Interviewer: The target is a DUF2188 domain-containing protein from Halobacteria: MTEYHVTYSDEDREWKVKKAGAERASRTADNKQPAIEKARTLAKSNRPSTVYVHYKKPGQDLKPVQNEFSYAARQR

The starting binder is an antibody Fv: VH: QVQLQQSDAELVKPGASVKISCKASGYTFSVHYMHWAKQKPEQGLEWIGYIDAGDGETKYNEKFKGKATLTADKSSSTAYMQLNSLTSEDSAVYFCKRSASGHWGQGTTLTVSS VL: DIQMTQSPASLSVSVGETVTITCRASENINNNLAWYQQKQGKSPQLLVYAASKLLDGVPSRFSGSGSGTQYSLKINSLQSEDFGSYYCQHRFNETLTFGGGTRLEIK

Where do they meet?

Designer: Along target strands, loops and part of a helix, where acidic D10, D12, E14 and D30 mix with basic R13, R24, R27 and K38. Target residues have no prefix, while H: and L: mark the binder's heavy and light chains, each numbered sequentially. All structures and binding outcomes here are computed, and none is measured.

Interviewer: What does H:H35Y+H:A100M do?

Designer: It is predicted to be severely damaging. H:H35 in CDR-H1 and the backbone of H:A100 in CDR-H3 both start out hydrogen-bonded to D30. The mutant cannot be placed reliably, so crowding around that aspartate is only an inference.

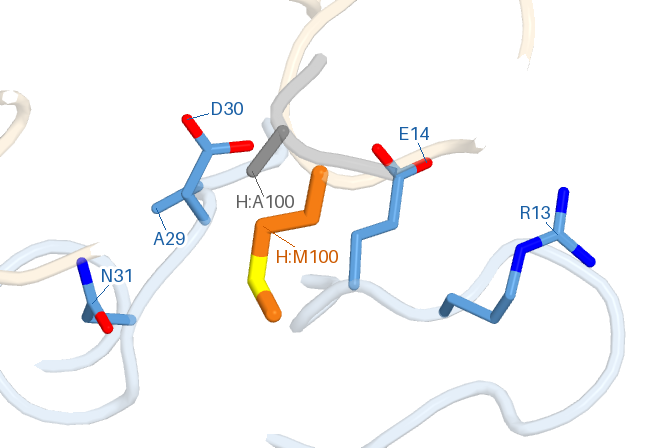
H:A100M is overlaid on the earlier pose near R13, E14 and D30, with the old side chain gray, the new one orange and target residues blue. In every panel, a dashed line is a polar contact in that particular model; only those that persist from model to model count as bonds in the text.

Interviewer: And L:R91S+L:E94Q, in CDR-L3?

Designer: Predicted affinity rises, making this the running best. L:R91 gives up a hydrogen bond to the R13 backbone, and both new residues bond to N31 through their own backbones. L:Q94 still rests against P34, without the negative charge that glutamate holds near D30. Relieving that repulsion may help, though neither mutation is tested alone.

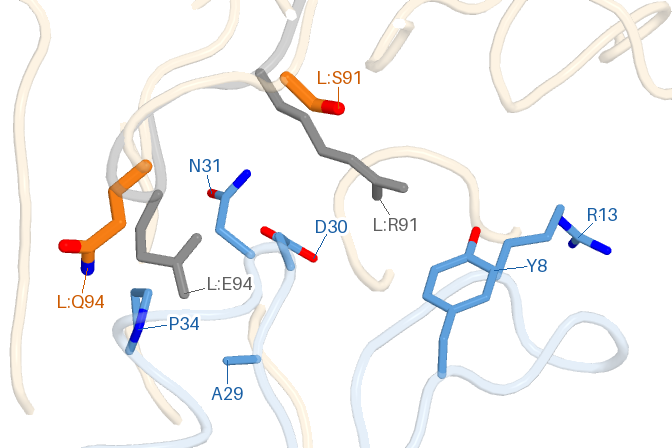
L:R91S+L:E94Q is shown with R13, D30, N31 and P34.

Interviewer: Building on that, what about H:D55L+L:S91D?

Designer: The pair is predicted to be neutral and is not kept. In CDR-H2, leucine lies against R27 in place of a salt bridge, and H:D52 loses its bridge to R27 too. L:D91 retains the backbone bond to N31. Elsewhere H:R98 gains a bridge to E14, which may compensate.

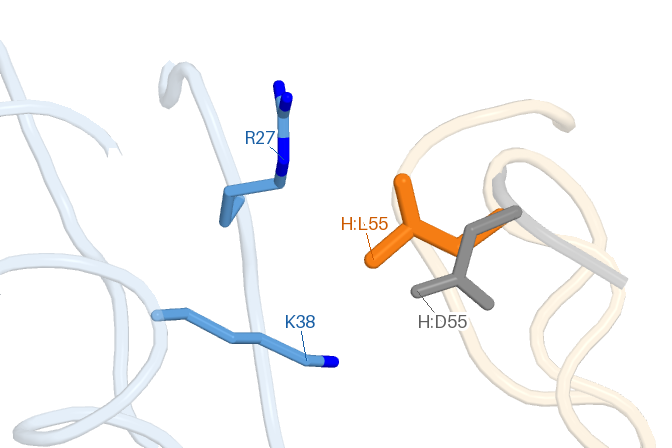
H:D55L is shown with R27 and K38.

Interviewer: How does H:S101L+L:N32D fare?

Designer: It comes out ahead in the prediction and becomes the running best. Like serine, H:L101 contacts R13 and bonds to it through the backbone, but leucine may cover the arginine's hydrocarbon stem better. In CDR-L1, L:D32 still grazes N31 and now brushes K56, so charge attraction could also contribute.

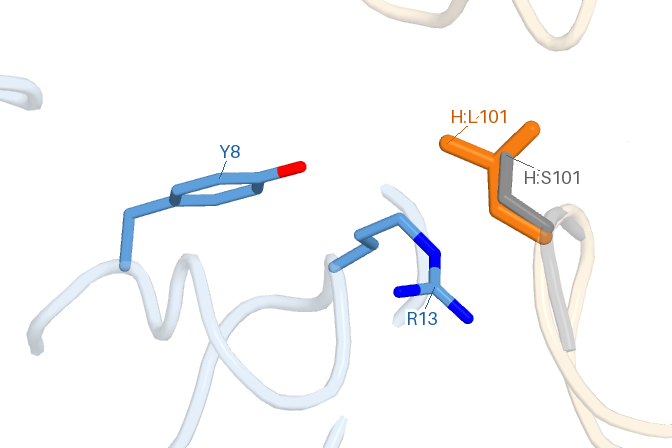
H:S101L appears beside Y8 and R13.

Interviewer: What happens with H:S99P+L:L55T?

Designer: Predicted affinity falls steeply. In the running best, H:S99 in CDR-H3 only skims E14 and D30, while L:L55 in CDR-L2 leans on R13. The mutant has no trustworthy binding arrangement. Proline might distort the loop, and threonine might cover R13 less well.

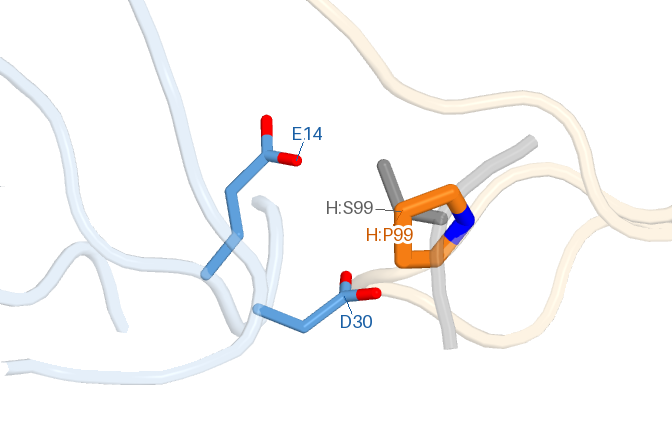
H:S99P is overlaid on the earlier pose near E14 and D30.

Interviewer: And two tryptophans, H:Y33W+L:Y49W?

Designer: They are predicted to be tolerated, with no gain, so the running best stands. H:W33 trades a hydrogen bond to K38 for one to the T28 backbone and stays against A29 and D30. In the framework, L:W49 reaches beyond R13 to Y8, D10, P58 and G59. Salt bridges to D10 and D12 disappear while others form to K38, so gains and losses may cancel.

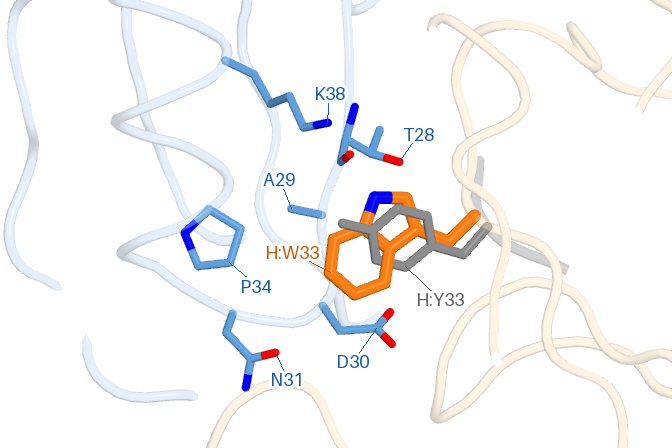
H:Y33W is drawn with T28, A29, D30, P34 and K38.

Interviewer: What about H:L101D+L:Q94E?

Designer: That mutant is predicted to be strongly deleterious. H:D101 still touches R13 but loses the backbone bond, and forms no salt bridge despite its charge. L:E94 keeps glutamine's contacts with N31 and P34. Losing leucine's nonpolar surface or returning an acid to the D30 region could be responsible.

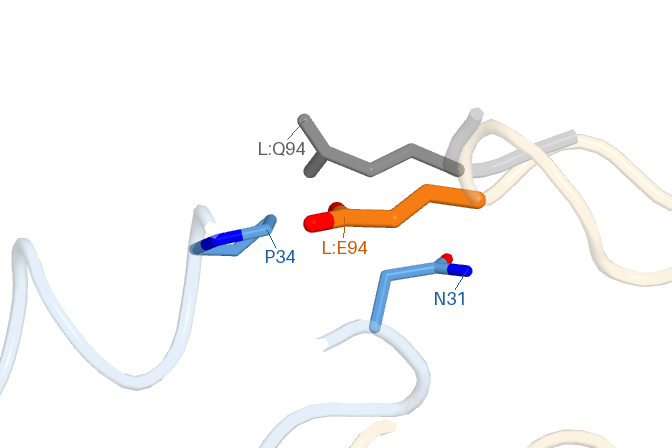
L:Q94E is shown with N31 and P34.

Interviewer: How does H:S99T+L:L55F compare?

Designer: It comes out far behind in the prediction. With no dependable pose, the fate of serine's light contacts with E14 and D30, and leucine's with R13, is unclear. Both replacements add bulk, but the earlier mutant here shrinks L:L55, so shape may matter more than size alone.

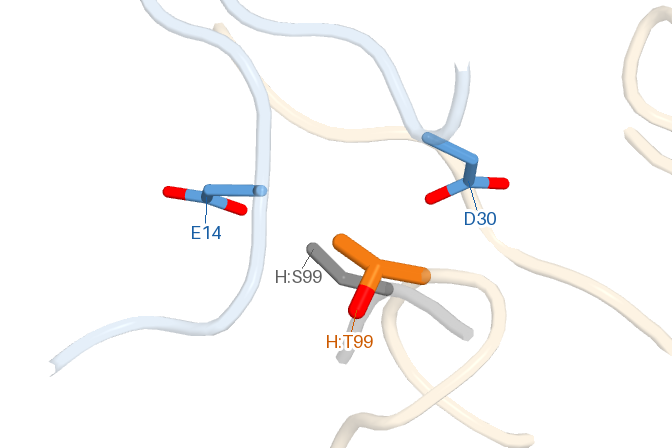
H:S99T appears with E14 and D30.

Interviewer: And H:L101F+L:N93F?

Designer: Predicted affinity falls, though less drastically. H:F101 preserves leucine's contacts with R13. In CDR-L3, L:F93 turns a glancing contact with N31 into a backbone bond and settles against Q33 and P34, while H:Y33 loses contact with D30. These mostly added contacts do not readily explain the decline.

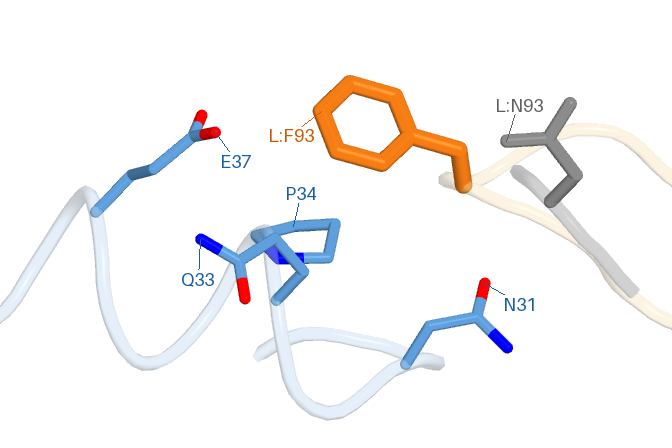
L:N93F is drawn with N31, Q33, P34 and E37.

Interviewer: What does H:R98Y+L:F92I do?

Designer: It is predicted to be highly damaging. H:R98 in CDR-H3 forms salt bridges with D12 and E14, whereas tyrosine finds no lasting contact. L:I92, like the phenylalanine, hardly reaches N31. Removing the positive partner of two acids seems the likelier cause.

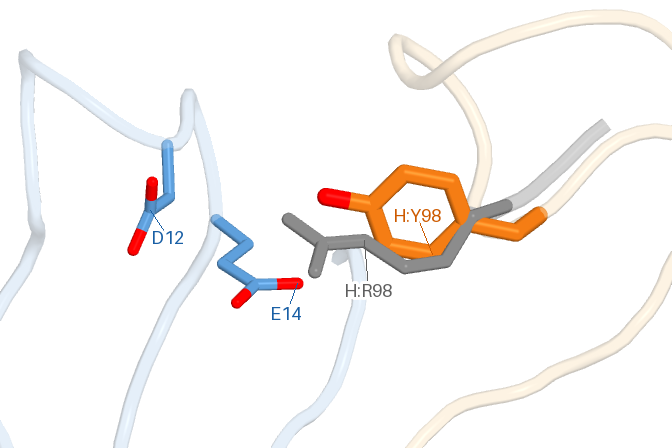
H:R98Y is shown with D12 and E14.

Interviewer: What comes of H:H32F+L:K53E?

Designer: A large fall in predicted affinity. In CDR-H1, phenylalanine sits against E14 and T28 but cannot supply histidine's hydrogen bond to E14. The charge reversal in CDR-L2 swaps a bridge to D10 for one to K57, and H:T28 loses its bond to R24. Putting a nonpolar ring against the E14 carboxylate may be costly.

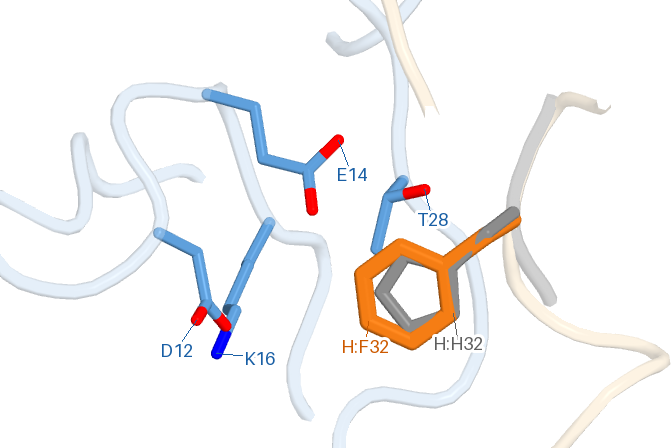
H:H32F appears among D12, E14, K16 and T28.

Interviewer: And H:D52I+H:L101Y?

Designer: This mutant lands far behind in the prediction. In the running best, H:D52 bridges to R27 and K38, and H:L101 lies along R13. No convincing complex emerges for the mutant, but isoleucine cannot pair with those charges, and tyrosine may fit poorly beside R13.

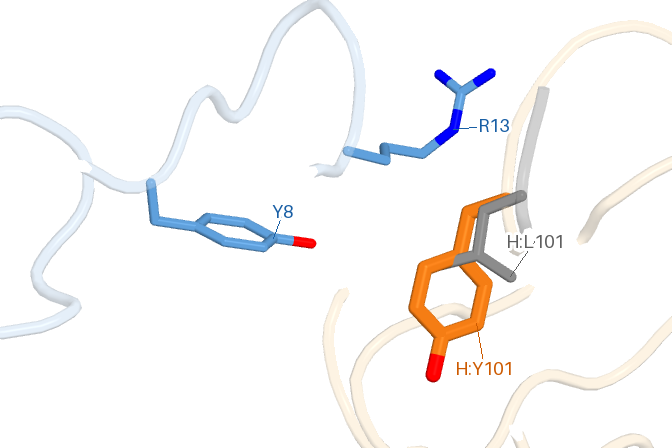
H:L101Y is drawn with Y8 and R13.

Interviewer: How about H:R98S+L:A50E?

Designer: Predicted affinity drops sharply. Serine cannot reproduce arginine's bridges to D12 and E14. L:A50 in CDR-L2 just reaches K56, but the mutant's placement is too uncertain to say whether glutamate pairs with it. Both H:R98 replacements point toward a need for its charge, without isolating it.

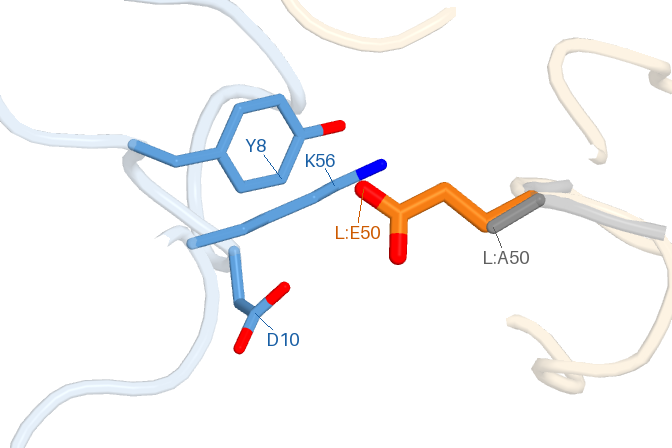
L:A50E is overlaid on the earlier pose near Y8, D10 and K56.

Interviewer: What about H:A100V+L:D32E?

Designer: Together they are predicted to be very deleterious. H:V100 keeps alanine's backbone bond and close contact with D30, and L:E32 gains a hydrogen bond to N31 where aspartate only grazes it. The contacts leave this loss unexplained.

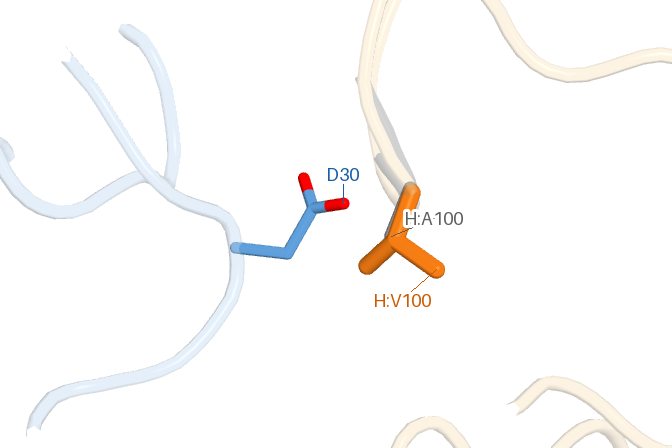
H:A100V is shown beside D30.

Interviewer: And H:A100R+L:L55Q?

Designer: It comes out far behind in the prediction. The original residues rest against D30 and R13, respectively, and the mutant yields no reliable pose. Arginine could in principle pair with D30, but there may be too little room, and glutamine makes the surface offered to R13 more polar.

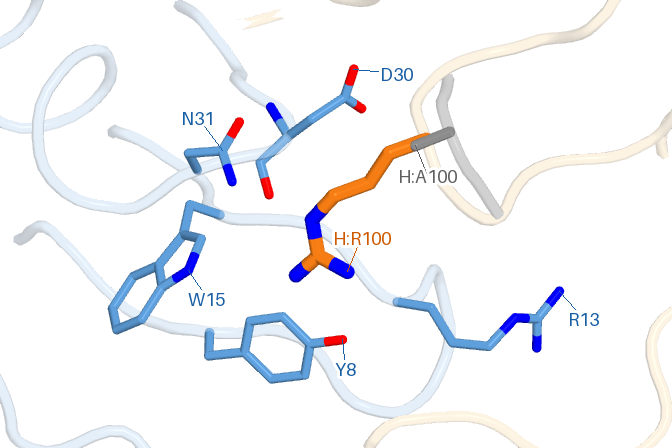
H:A100R is overlaid on the earlier pose near R13, W15, D30 and N31.

Interviewer: What does H:T28V+H:A100G give?

Designer: Predicted affinity falls a long way. In CDR-H1, valine touches R24 but lacks threonine's hydrogen bond. Glycine retains the backbone bond to D30 but loses alanine's packing. H:Y33 also loses its bond to K38, and H:R98 its bridge to D12, perhaps because a more flexible CDR-H3 lets the interface shift.

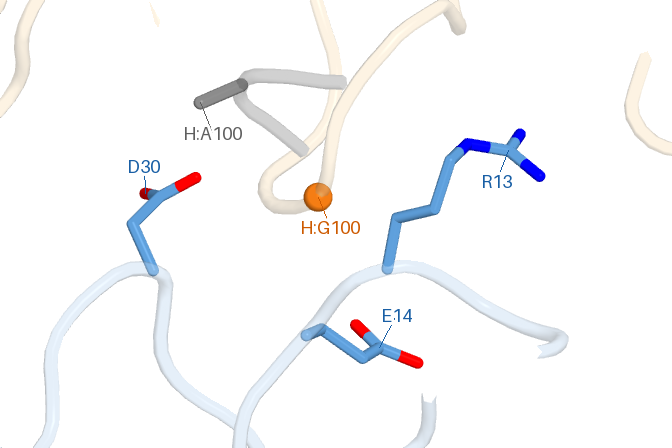
H:A100G is drawn with R13, E14 and D30.

Interviewer: Which design is best overall?

Designer: The one carrying H:S101L+L:N32D+L:R91S+L:E94Q, which is predicted to be far ahead of the start and has a confidently modelled interface: VH: QVQLQQSDAELVKPGASVKISCKASGYTFSVHYMHWAKQKPEQGLEWIGYIDAGDGETKYNEKFKGKATLTADKSSSTAYMQLNSLTSEDSAVYFCKRSALGHWGQGTTLTVSS VL: DIQMTQSPASLSVSVGETVTITCRASENINNDLAWYQQKQGKSPQLLVYAASKLLDGVPSRFSGSGSGTQYSLKINSLQSEDFGSYYCQHSFNQTLTFGGGTRLEIK

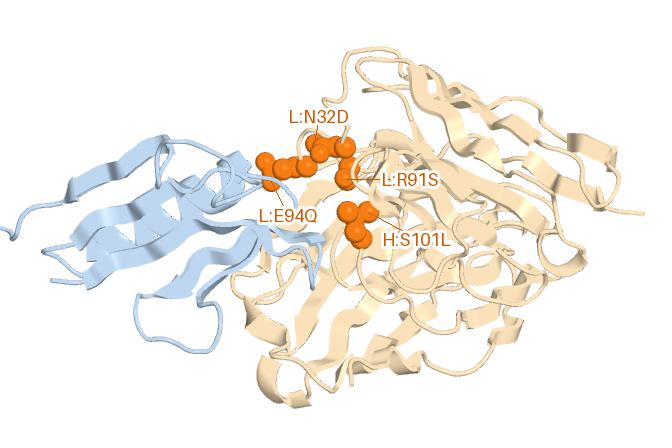
The whole complex shows the target in pale blue and the binder in pale orange, with side chains that differ from the start as orange spheres.

Interviewer: So what does this target want from a binder?

Designer: The mutations come in pairs, so preferences at single positions are inferred. The predictions favor polar partners for the target's acids: positive H:R98 for D12 and E14, and hydrogen-bonding H:H32 and H:H35 for E14 and D30. Acidic H:D52 faces R27 and K38, the H:V31 backbone pairs with T28, and either tyrosine or tryptophan at H:33 covers A29 and D30.

Around R13, they favor leucines at H:101 and L:55 with an aromatic at L:49. Near D30, they favor serine at H:99, alanine at H:100 and uncharged glutamine at L:94. They argue against removing the H:R98 charge, making H:100 larger or smaller, or putting an acid or aromatic at H:101. Extra contacts alone do not reliably raise predicted affinity.